# Designing a minibinder against a bacterial enoyl-CoA hydratase/isomerase

How does a small protein grip a surface made largely of hydrocarbon and backbone? This site on a bacterial enoyl-CoA hydratase/isomerase offers an exposed strand edge, helices rich in small or nonpolar residues, and a few charges. A binder must satisfy the strand's hydrogen bonds while fitting side chains against the surfaces around it. All structures and outcomes here are model predictions, and none has been checked by experiment.

Target sequence: MITVIHGNCFGGGLQIALGADIRYATPDARLSIMEVKWGLVPDMGITQTLPGLLAADVAKELTFTGRILSGTEAHDLGLVTGTADDPLSRALDLAHEIAAKSPHAVRAAKQLYDETWSGADPAGALLLESKLQVELIGSPNQLEAVHAGMERREPRFTDPD

Starting 84-residue minibinder: HLSFYERLRRFLMRFADKIESVESEPVEDLSEIFPGEPIELPPSLENFPDPILVISTDEETGVVNITGIDPRTGAAVRLRIRLR

Predicted structure:
Amino acid sequence: MITVIHGNCFGGGLQIALGADIRYATPDARLSIMEVKWGLVPDMGITQTLPGLLAADVAKELTFTGRILSGTEAHDLGLVTGTADDPLSRALDLAHEIAAKSPHAVRAAKQLYDETWSGADPAGALLLESKLQVELIGSPNQLEAVHAGMERREPRFTDPD
Amino acid sequence: HLSFYERLRRFLMRFADKIESVESEPVEDLSEIFPGEPIELPPSLENFPDPILVISTDEETGVVNITGIDPRTGAAVRLRIRLR
Repeated sequence: MITVIHGNCFGGGLQIALGADIRYATPDARLSIMEVKWGLVPDMGITQTLPGLLAADVAKELTFTGRILSGTEAHDLGLVTGTADDPLSRALDLAHEIAAKSPHAVRAAKQLYDETWSGADPAGALLLESKLQVELIGSPNQLEAVHAGMERREPRFTDPD
Repeated sequence: HLSFYERLRRFLMRFADKIESVESEPVEDLSEIFPGEPIELPPSLENFPDPILVISTDEETGVVNITGIDPRTGAAVRLRIRLR
């Protein structure tokens, strides 16, 4: 899932945006982990999203201050994937590029990263890598990807459901 | 198999215990979301069913505005989300 940020993205809004896979912002967007301003902590999945994006000291400084970042600063720190003056157009271009790939492989890769990024179970992560690859090898979309590549044509994928 | 709306709903259900209310309305023209130049949608993206989300927060009310865009059809819905 791809998110686009322009204008303000604060508190719960930012936490929802962090729940997506990829984020684009305008350079002048305003982002904040703002919950401390209201005497609160971020509690909408922040412990599952933020550790993969920011070093702990950066995450603490942003969380303890609630300071507002520009989209450019957010990108420099790793909070967003990129900036663009037209982030919706950038997001649609990325969606087009991803859609040219096997949806089965893309979904398997997403599952792999979503289930393993914490690093809590290295043996389980290695087994999941193997399981997902075994499920992909010889599947209709995997064979199509290989055949289209060898024939130098665009692949025709199906939704694996 | 899953519709655009079901994928959007499943994403938001991850936050359901923090959401007080959701108001929705269709978006007829994507330029209403980004004032300025008209937004051209690509052709249908049959292999990319996931919504593109445009997210903002109203600073005065704290309402989260989410516009979900179906990259396959160009259909869009605006959600106004009040958090607890």

Each trial applies edits to the binder in the current lead, meaning the best design so far, initially the starting sequence. The edits come in pairs, so an outcome belongs to the pair.

## 1. F15V + L53Y

In this model, F15V + L53Y appears to leave the binder far worse at binding the target. On the binder's first helix, Phe15 spans target Ile16 and Met44, whereas valine reaches only Met44. Neighbouring binder residues also lose touch with target Gly19. Tyr53, on the second strand, keeps leucine's contacts, so the loosened helix is the more visible problem.

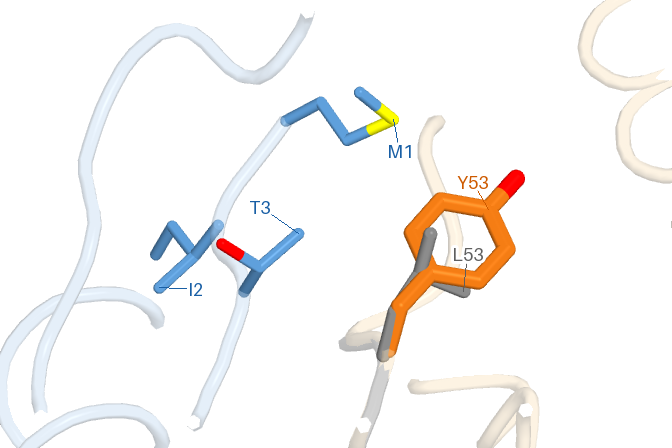
L53Y beside target Met1, Ile2 and Thr3, with the old side chain gray, the new one orange and target residues blue. In every panel, a dashed line is a polar contact in that particular model; some don't hold up in repeat predictions, and the text doesn't count them.

## 2. L53W + E59D

For the L53W + E59D variant, we'd expect binding to be much weaker than the current lead's. Trp53 retains the backbone hydrogen bonds to target Ile2 and Val4 but loses contact with Thr3. In a binder loop, Asp59 trades glutamate's salt bridge with target Arg30 for a hydrogen bond to Asn8, perhaps because it is one carbon shorter.

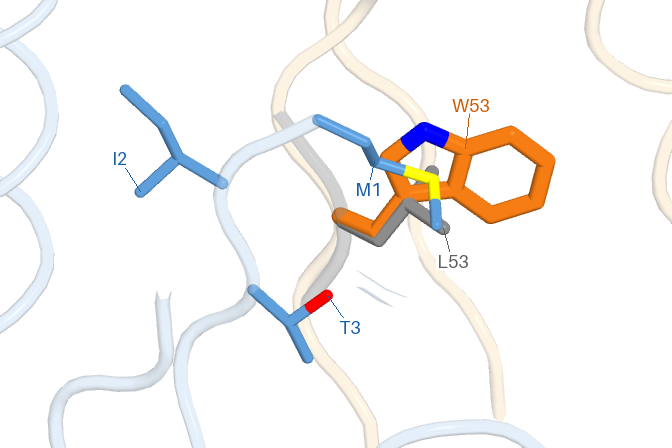
L53W beside target Met1, Ile2 and Thr3.

## 3. F15M + V64L

Swap in F15M + V64L and the binder ends up weaker, by prediction. Met15 still reaches target Ile16 and Met44, and Leu64, on the third strand, adds Gly12 to its contact with Gly13. Binder Arg14 no longer rests against target Gly19, but the contacts otherwise explain little. A flexible methionine may substitute poorly for a flat ring.

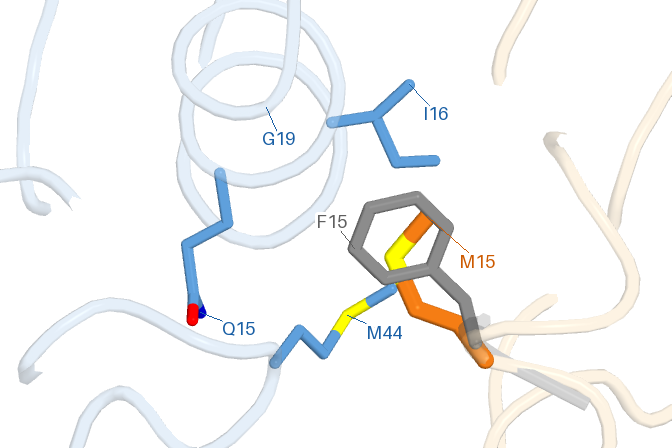
F15M among target Gln15, Ile16, Gly19 and Met44.

## 4. R14K + I69M

R14K + I69M appears to leave modelled binding no better or worse. Lysine gives up the helical arginine's hydrogen bond to the backbone of target Gly19, and Met69 only grazes target Leu88, which isoleucine lay against. Both contacts seem dispensable, and the current lead stays.

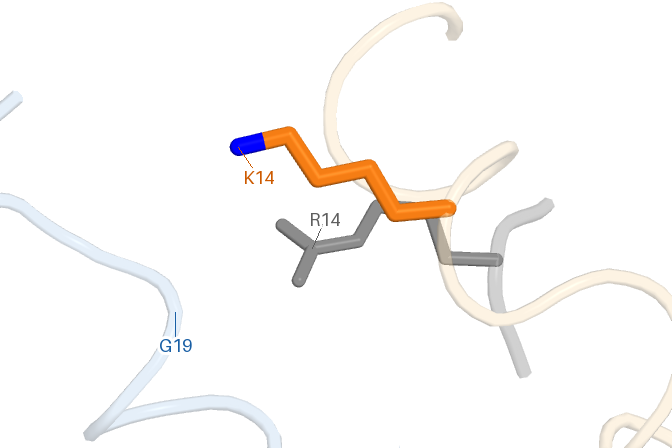
R14K next to target Gly19.

## 5. L45A + N47G

With L45A + N47G, we'd expect binding on par with the current lead's. These loop edits remove most of the contact that Leu45 and Asn47 make with the target helix around Ala95, His96 and Ala99, including a hydrogen bond to Ala99's backbone. A visible contact need not contribute much.

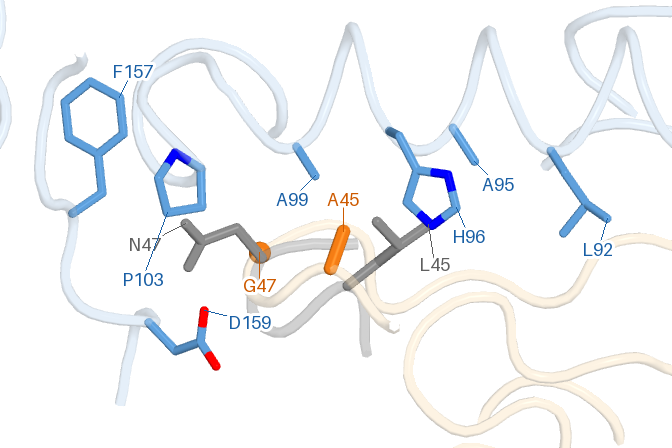
L45A + N47G near target Ala95, His96, Ala99 and Pro103.

## 6. F34Q + I39V

Swap in F34Q + I39V and the binder is predicted to bind much like the current lead. In the long loop, Phe34 touches target Val4, His6 and Leu88, while glutamine keeps only Leu88. Val39 meets Leu88 as isoleucine does. The aromatic ring at 34 appears unnecessary.

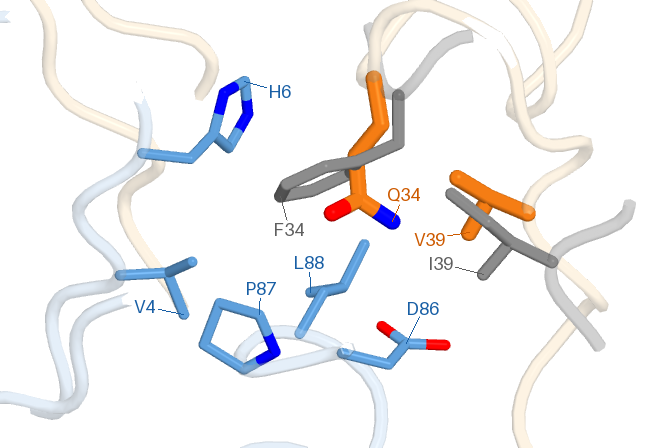
F34Q + I39V near target Val4, His6 and Leu88.

## 7. I39F + L83F

In this model, I39F + L83F appears to leave the binder worse at binding. Phe39 extends from target Leu88 to Leu92, and Phe83, on the last strand, adds Ile16 to leucine's contacts with Gly12 and Met44. These gains do not explain the decline, though bulky rings may be awkward to accommodate.

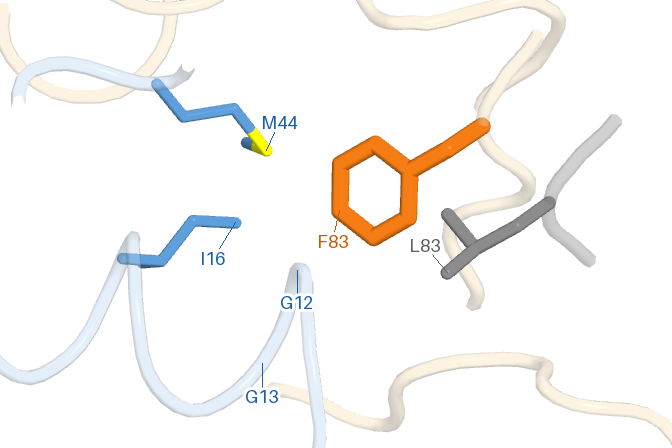
L83F among target Gly12, Gly13, Ile16 and Met44.

## 8. L41F + P49A

For L41F + P49A, expected binding is about level with the current lead's. Phe41 reaches target Leu92 from a loop position that had no lasting contact, while Ala49 loses proline's faint brush with target Arg107. The added nonpolar contact brings no net gain.

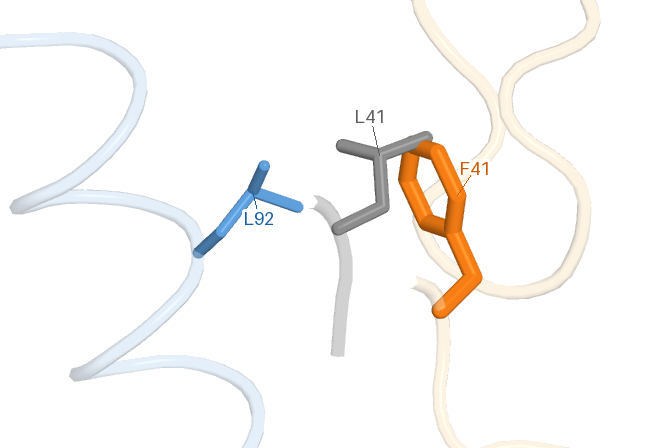
L41F beside target Leu92.

## 9. S56Y + T57V

Introduce S56Y + T57V and predicted binding ends up essentially unchanged. On the second strand, Tyr56 settles against target His6, which serine only skims. Val57 lacks threonine's hydroxyl and loses the hydrogen bond to target Phe10's backbone, but touches Cys9 and keeps the backbone pairing with Asn8. That preserved pairing may be what matters.

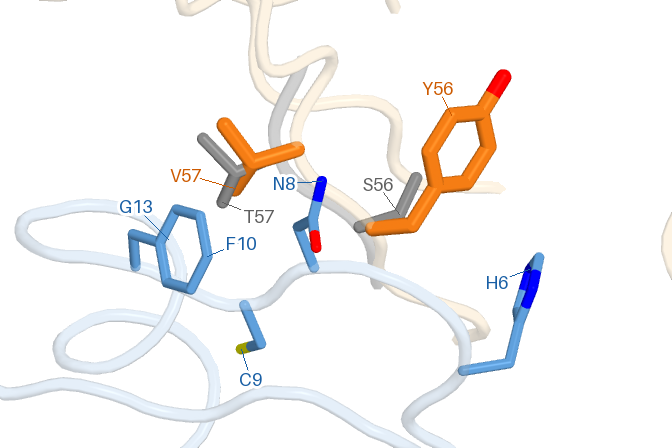
S56Y + T57V along target His6, Asn8, Cys9 and Phe10.

## 10. S44N + F48Y

In this model, S44N + F48Y appears to leave the binder better at binding, and it becomes the current lead. Tyr48 keeps phenylalanine's contacts with target Ile2, Ala95 and Ile98, while Asn44 comes just within reach of Ala99. Nearby, binder Pro43 gains a backbone hydrogen bond to target His96, and binder Asn47 lets go of Ala99. The loop may be better seated, but neither edit can be credited alone.

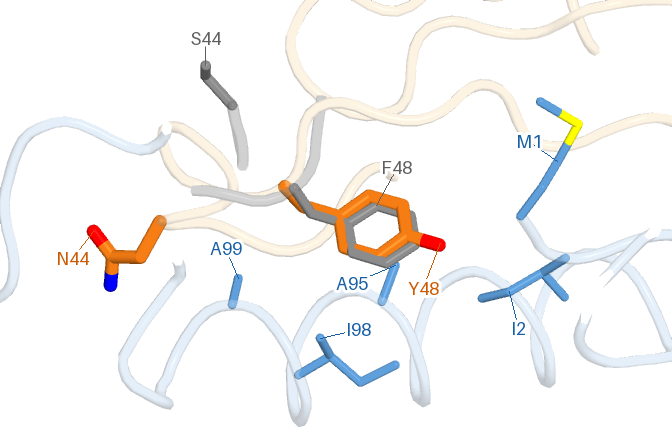
S44N + F48Y near target Ile2, Ala95, Ile98 and Ala99.

## 11. F11V + I52V

For F11V + I52V, we'd expect weaker binding than the current lead's. Phe11, on the first helix, bridges target Met1, Ile16, Gly19 and Ala20, but valine reaches only Met1. On the second strand, Val52 keeps target Leu92 and loses Ala91. Both edits probably leave nonpolar surface less well covered.

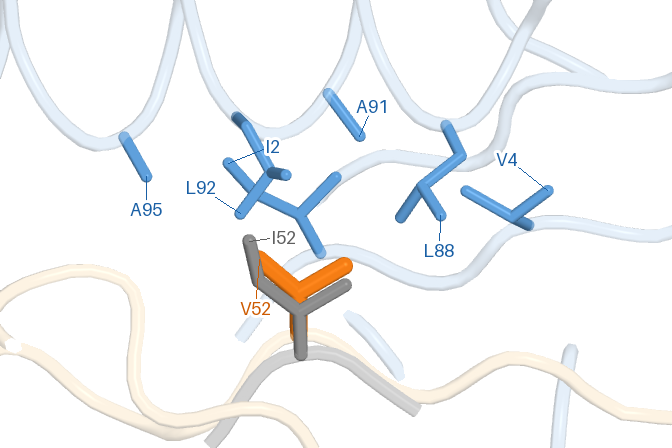
I52V near target Leu88, Ala91, Leu92 and Ala95.

## 12. F11Y + P43G

Swap in F11Y + P43G and the predicted result is a weaker binder. Tyr11 makes hydrogen bonds to the backbone of target Ile16 and Ala20, but loses the nonpolar contact with Ile16. Gly43 abandons proline's contact and backbone hydrogen bond with target His96. Burying a hydroxyl costs it its water, and glycine loosens a loop; either could offset the new bonds.

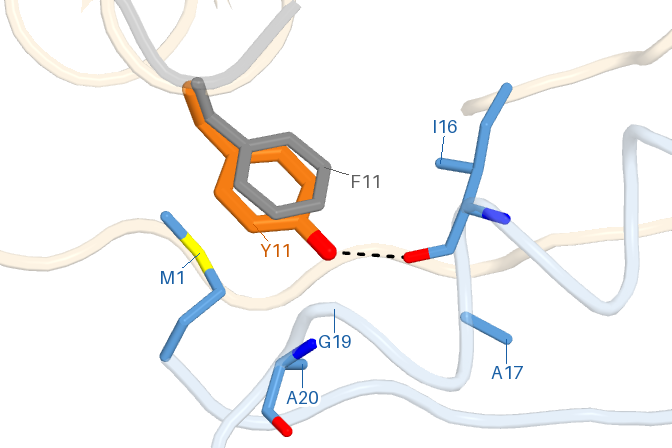
F11Y among target Met1, Ile16, Gly19 and Ala20.

## 13. K18M + P51L

K18M + P51L appears to leave the modelled binder far worse at binding. Helical Lys18 lies against target Met44 and forms a salt bridge with Asp43; neutral methionine keeps only Met44. Leu51 stays on target Met1 and adds a backbone hydrogen bond to Ile2. The lost charge pair is a plausible cause, as is losing proline's rigidity just before the strand.

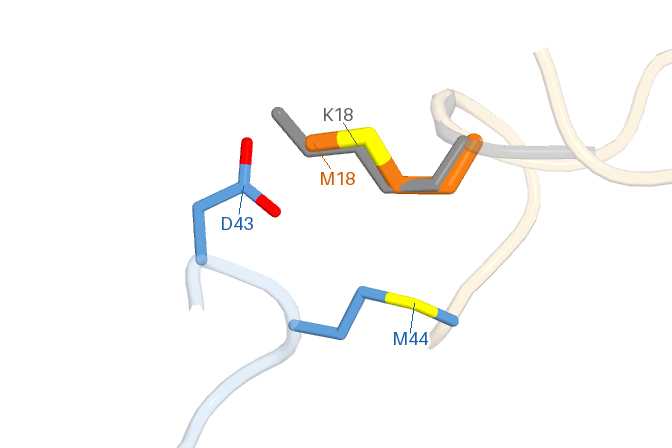
K18M beside target Asp43 and Met44.

## 14. F15T + E59K

With F15T + E59K, we'd expect binding to fall below the current lead's. Thr15, like valine earlier, reaches target Met44 but not Ile16. Lys59 still touches target Phe10, but puts a positive charge beside Arg30, where glutamate formed a salt bridge. Poorer packing and repulsion could both contribute.

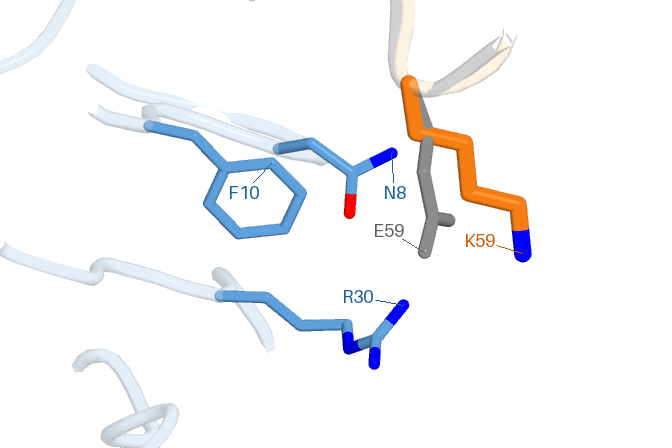
E59K near target Asn8, Phe10 and Arg30.

## 15. F34N + P35G

Swap in F34N + P35G and the binder ends up stronger in the model, becoming the current lead. Asn34 gives up the ring's contacts with target Val4, His6, Pro87 and Leu88, and position 35 stays clear of the target as either residue. Binder Val54 now meets target His6. The contacts hardly explain the gain; since Gln34 came with no improvement, removing the ring may not be enough, and a more flexible loop may help.

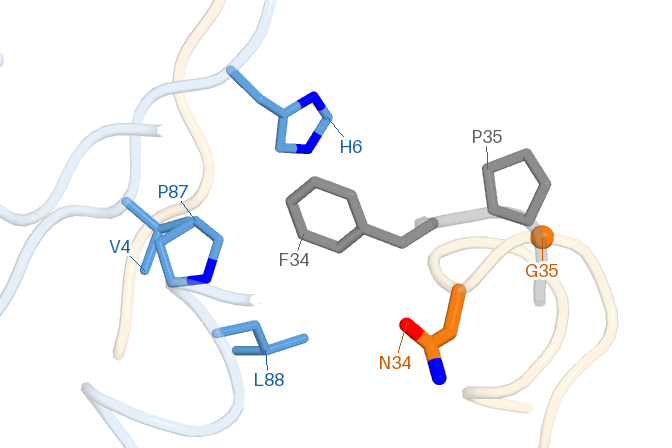
F34N + P35G near target Val4, His6, Pro87 and Leu88.

## 16. P42T + T57D

In this model, P42T + T57D appears to leave the binder worse at binding. In the loop, Thr42 keeps target His96 but loses Leu92, and binder Pro43 loses its hydrogen bond. Asp57 preserves threonine's hydrogen bonds, although binder Ile55 slips off target Ile16. Since neutral valine was tolerated at 57, a partly buried charge may be costly, as may the altered loop.

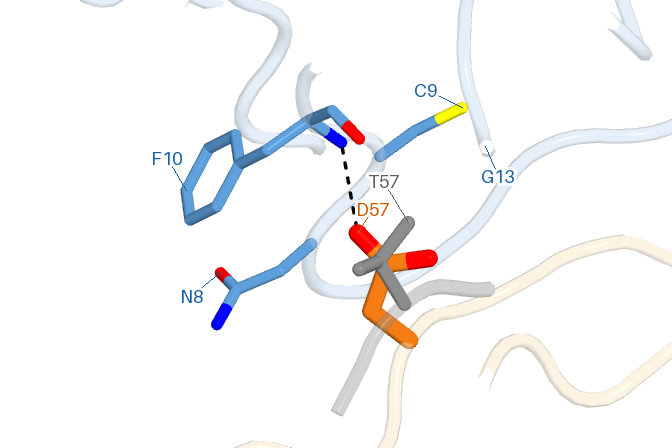
T57D beside target Asn8, Cys9, Phe10 and Gly13.

## 17. L45I + I52D

For L45I + I52D, we'd expect far weaker binding than the current lead's. The model cannot place this variant reliably, so its contacts are unknown. In the current lead, Leu45 touches target Ala95 and His96, and Ile52 touches Ala91 and Leu92. Because alanine was tolerated at 45, the likelier cause is aspartate's charge facing a nonpolar patch.

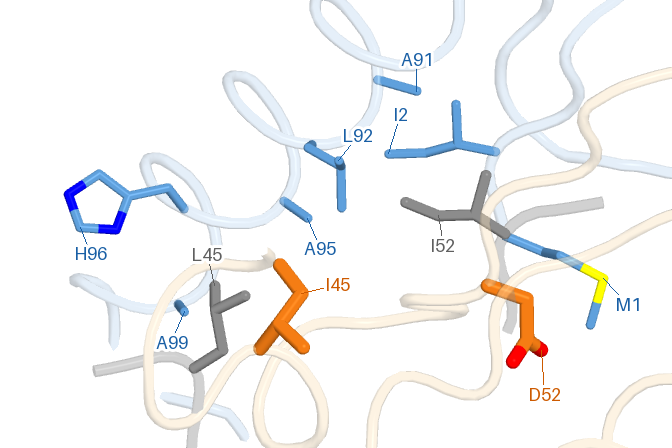
L45I + I52D laid onto the earlier design's pose, near target Ala91, Leu92, Ala95 and His96.

## 18. F11L + S56A

Make F11L + S56A and the binder ends up weaker, according to the model. Leu11 holds none of phenylalanine's contacts with target Met1, Ile16, Gly19 and Ala20, and binder Arg14 also leaves Gly19. Ala56 skims target His6 and Asn8 just as serine does. This points to position 11, where being nonpolar seems insufficient without the ring's shape.

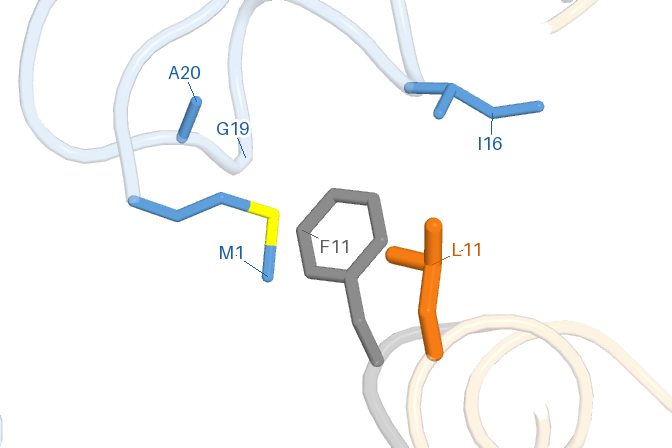
F11L near target Met1, Ile16, Gly19 and Ala20.

## What this target wants from a binder

The best design, from trial 15, carries F34N + P35G + S44N + F48Y. It is predicted to bind far better than the start, with a confidently modelled interface.

Final sequence: HLSFYERLRRFLMRFADKIESVESEPVEDLSEINGGEPIELPPNLENYPDPILVISTDEETGVVNITGIDPRTGAAVRLRIRLR

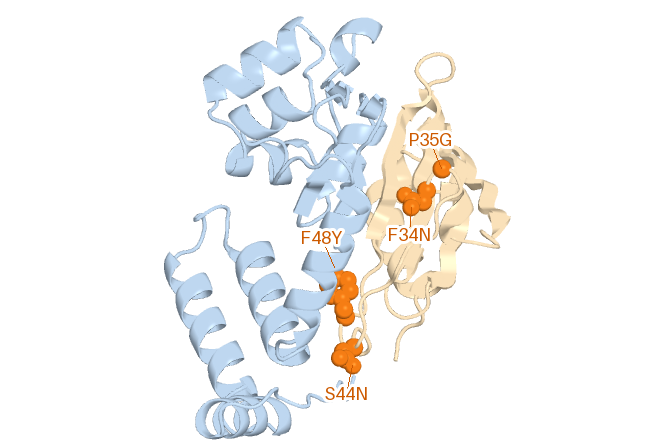
The final complex, with the target pale blue, the binder pale orange and side chains that differ from the start as orange spheres.

The predictions favor a binder strand that pairs with the target's edge, using the backbones of Leu53, Ile55 and Thr57 against target Ile2, Val4 and Asn8. They favor nonpolar, aliphatic side chains along it, notably Ile52 against target Ala91 and Leu92, and leucine at 53. On the binder's helix, they favor Phe11 and Phe15 over the patch around target Ile16, since every pair replacing either ring fares worse. They also favor matched charges: binder Lys18 with target Asp43, and binder Glu59 with target Arg30.

The long loop is more forgiving and holds all the retained edits. There, the predictions favor Asn34 with Gly35 and Asn44 with Tyr48, while keeping the prolines at 42, 43 and 51.

With the caution that every edit had a partner, they argue against negative charge at binder positions 52 and 57, positive charge at 59, and bulky rings at 39, 53 and 83. Here, the fit of a side chain appears to matter more than how much of the target it touches.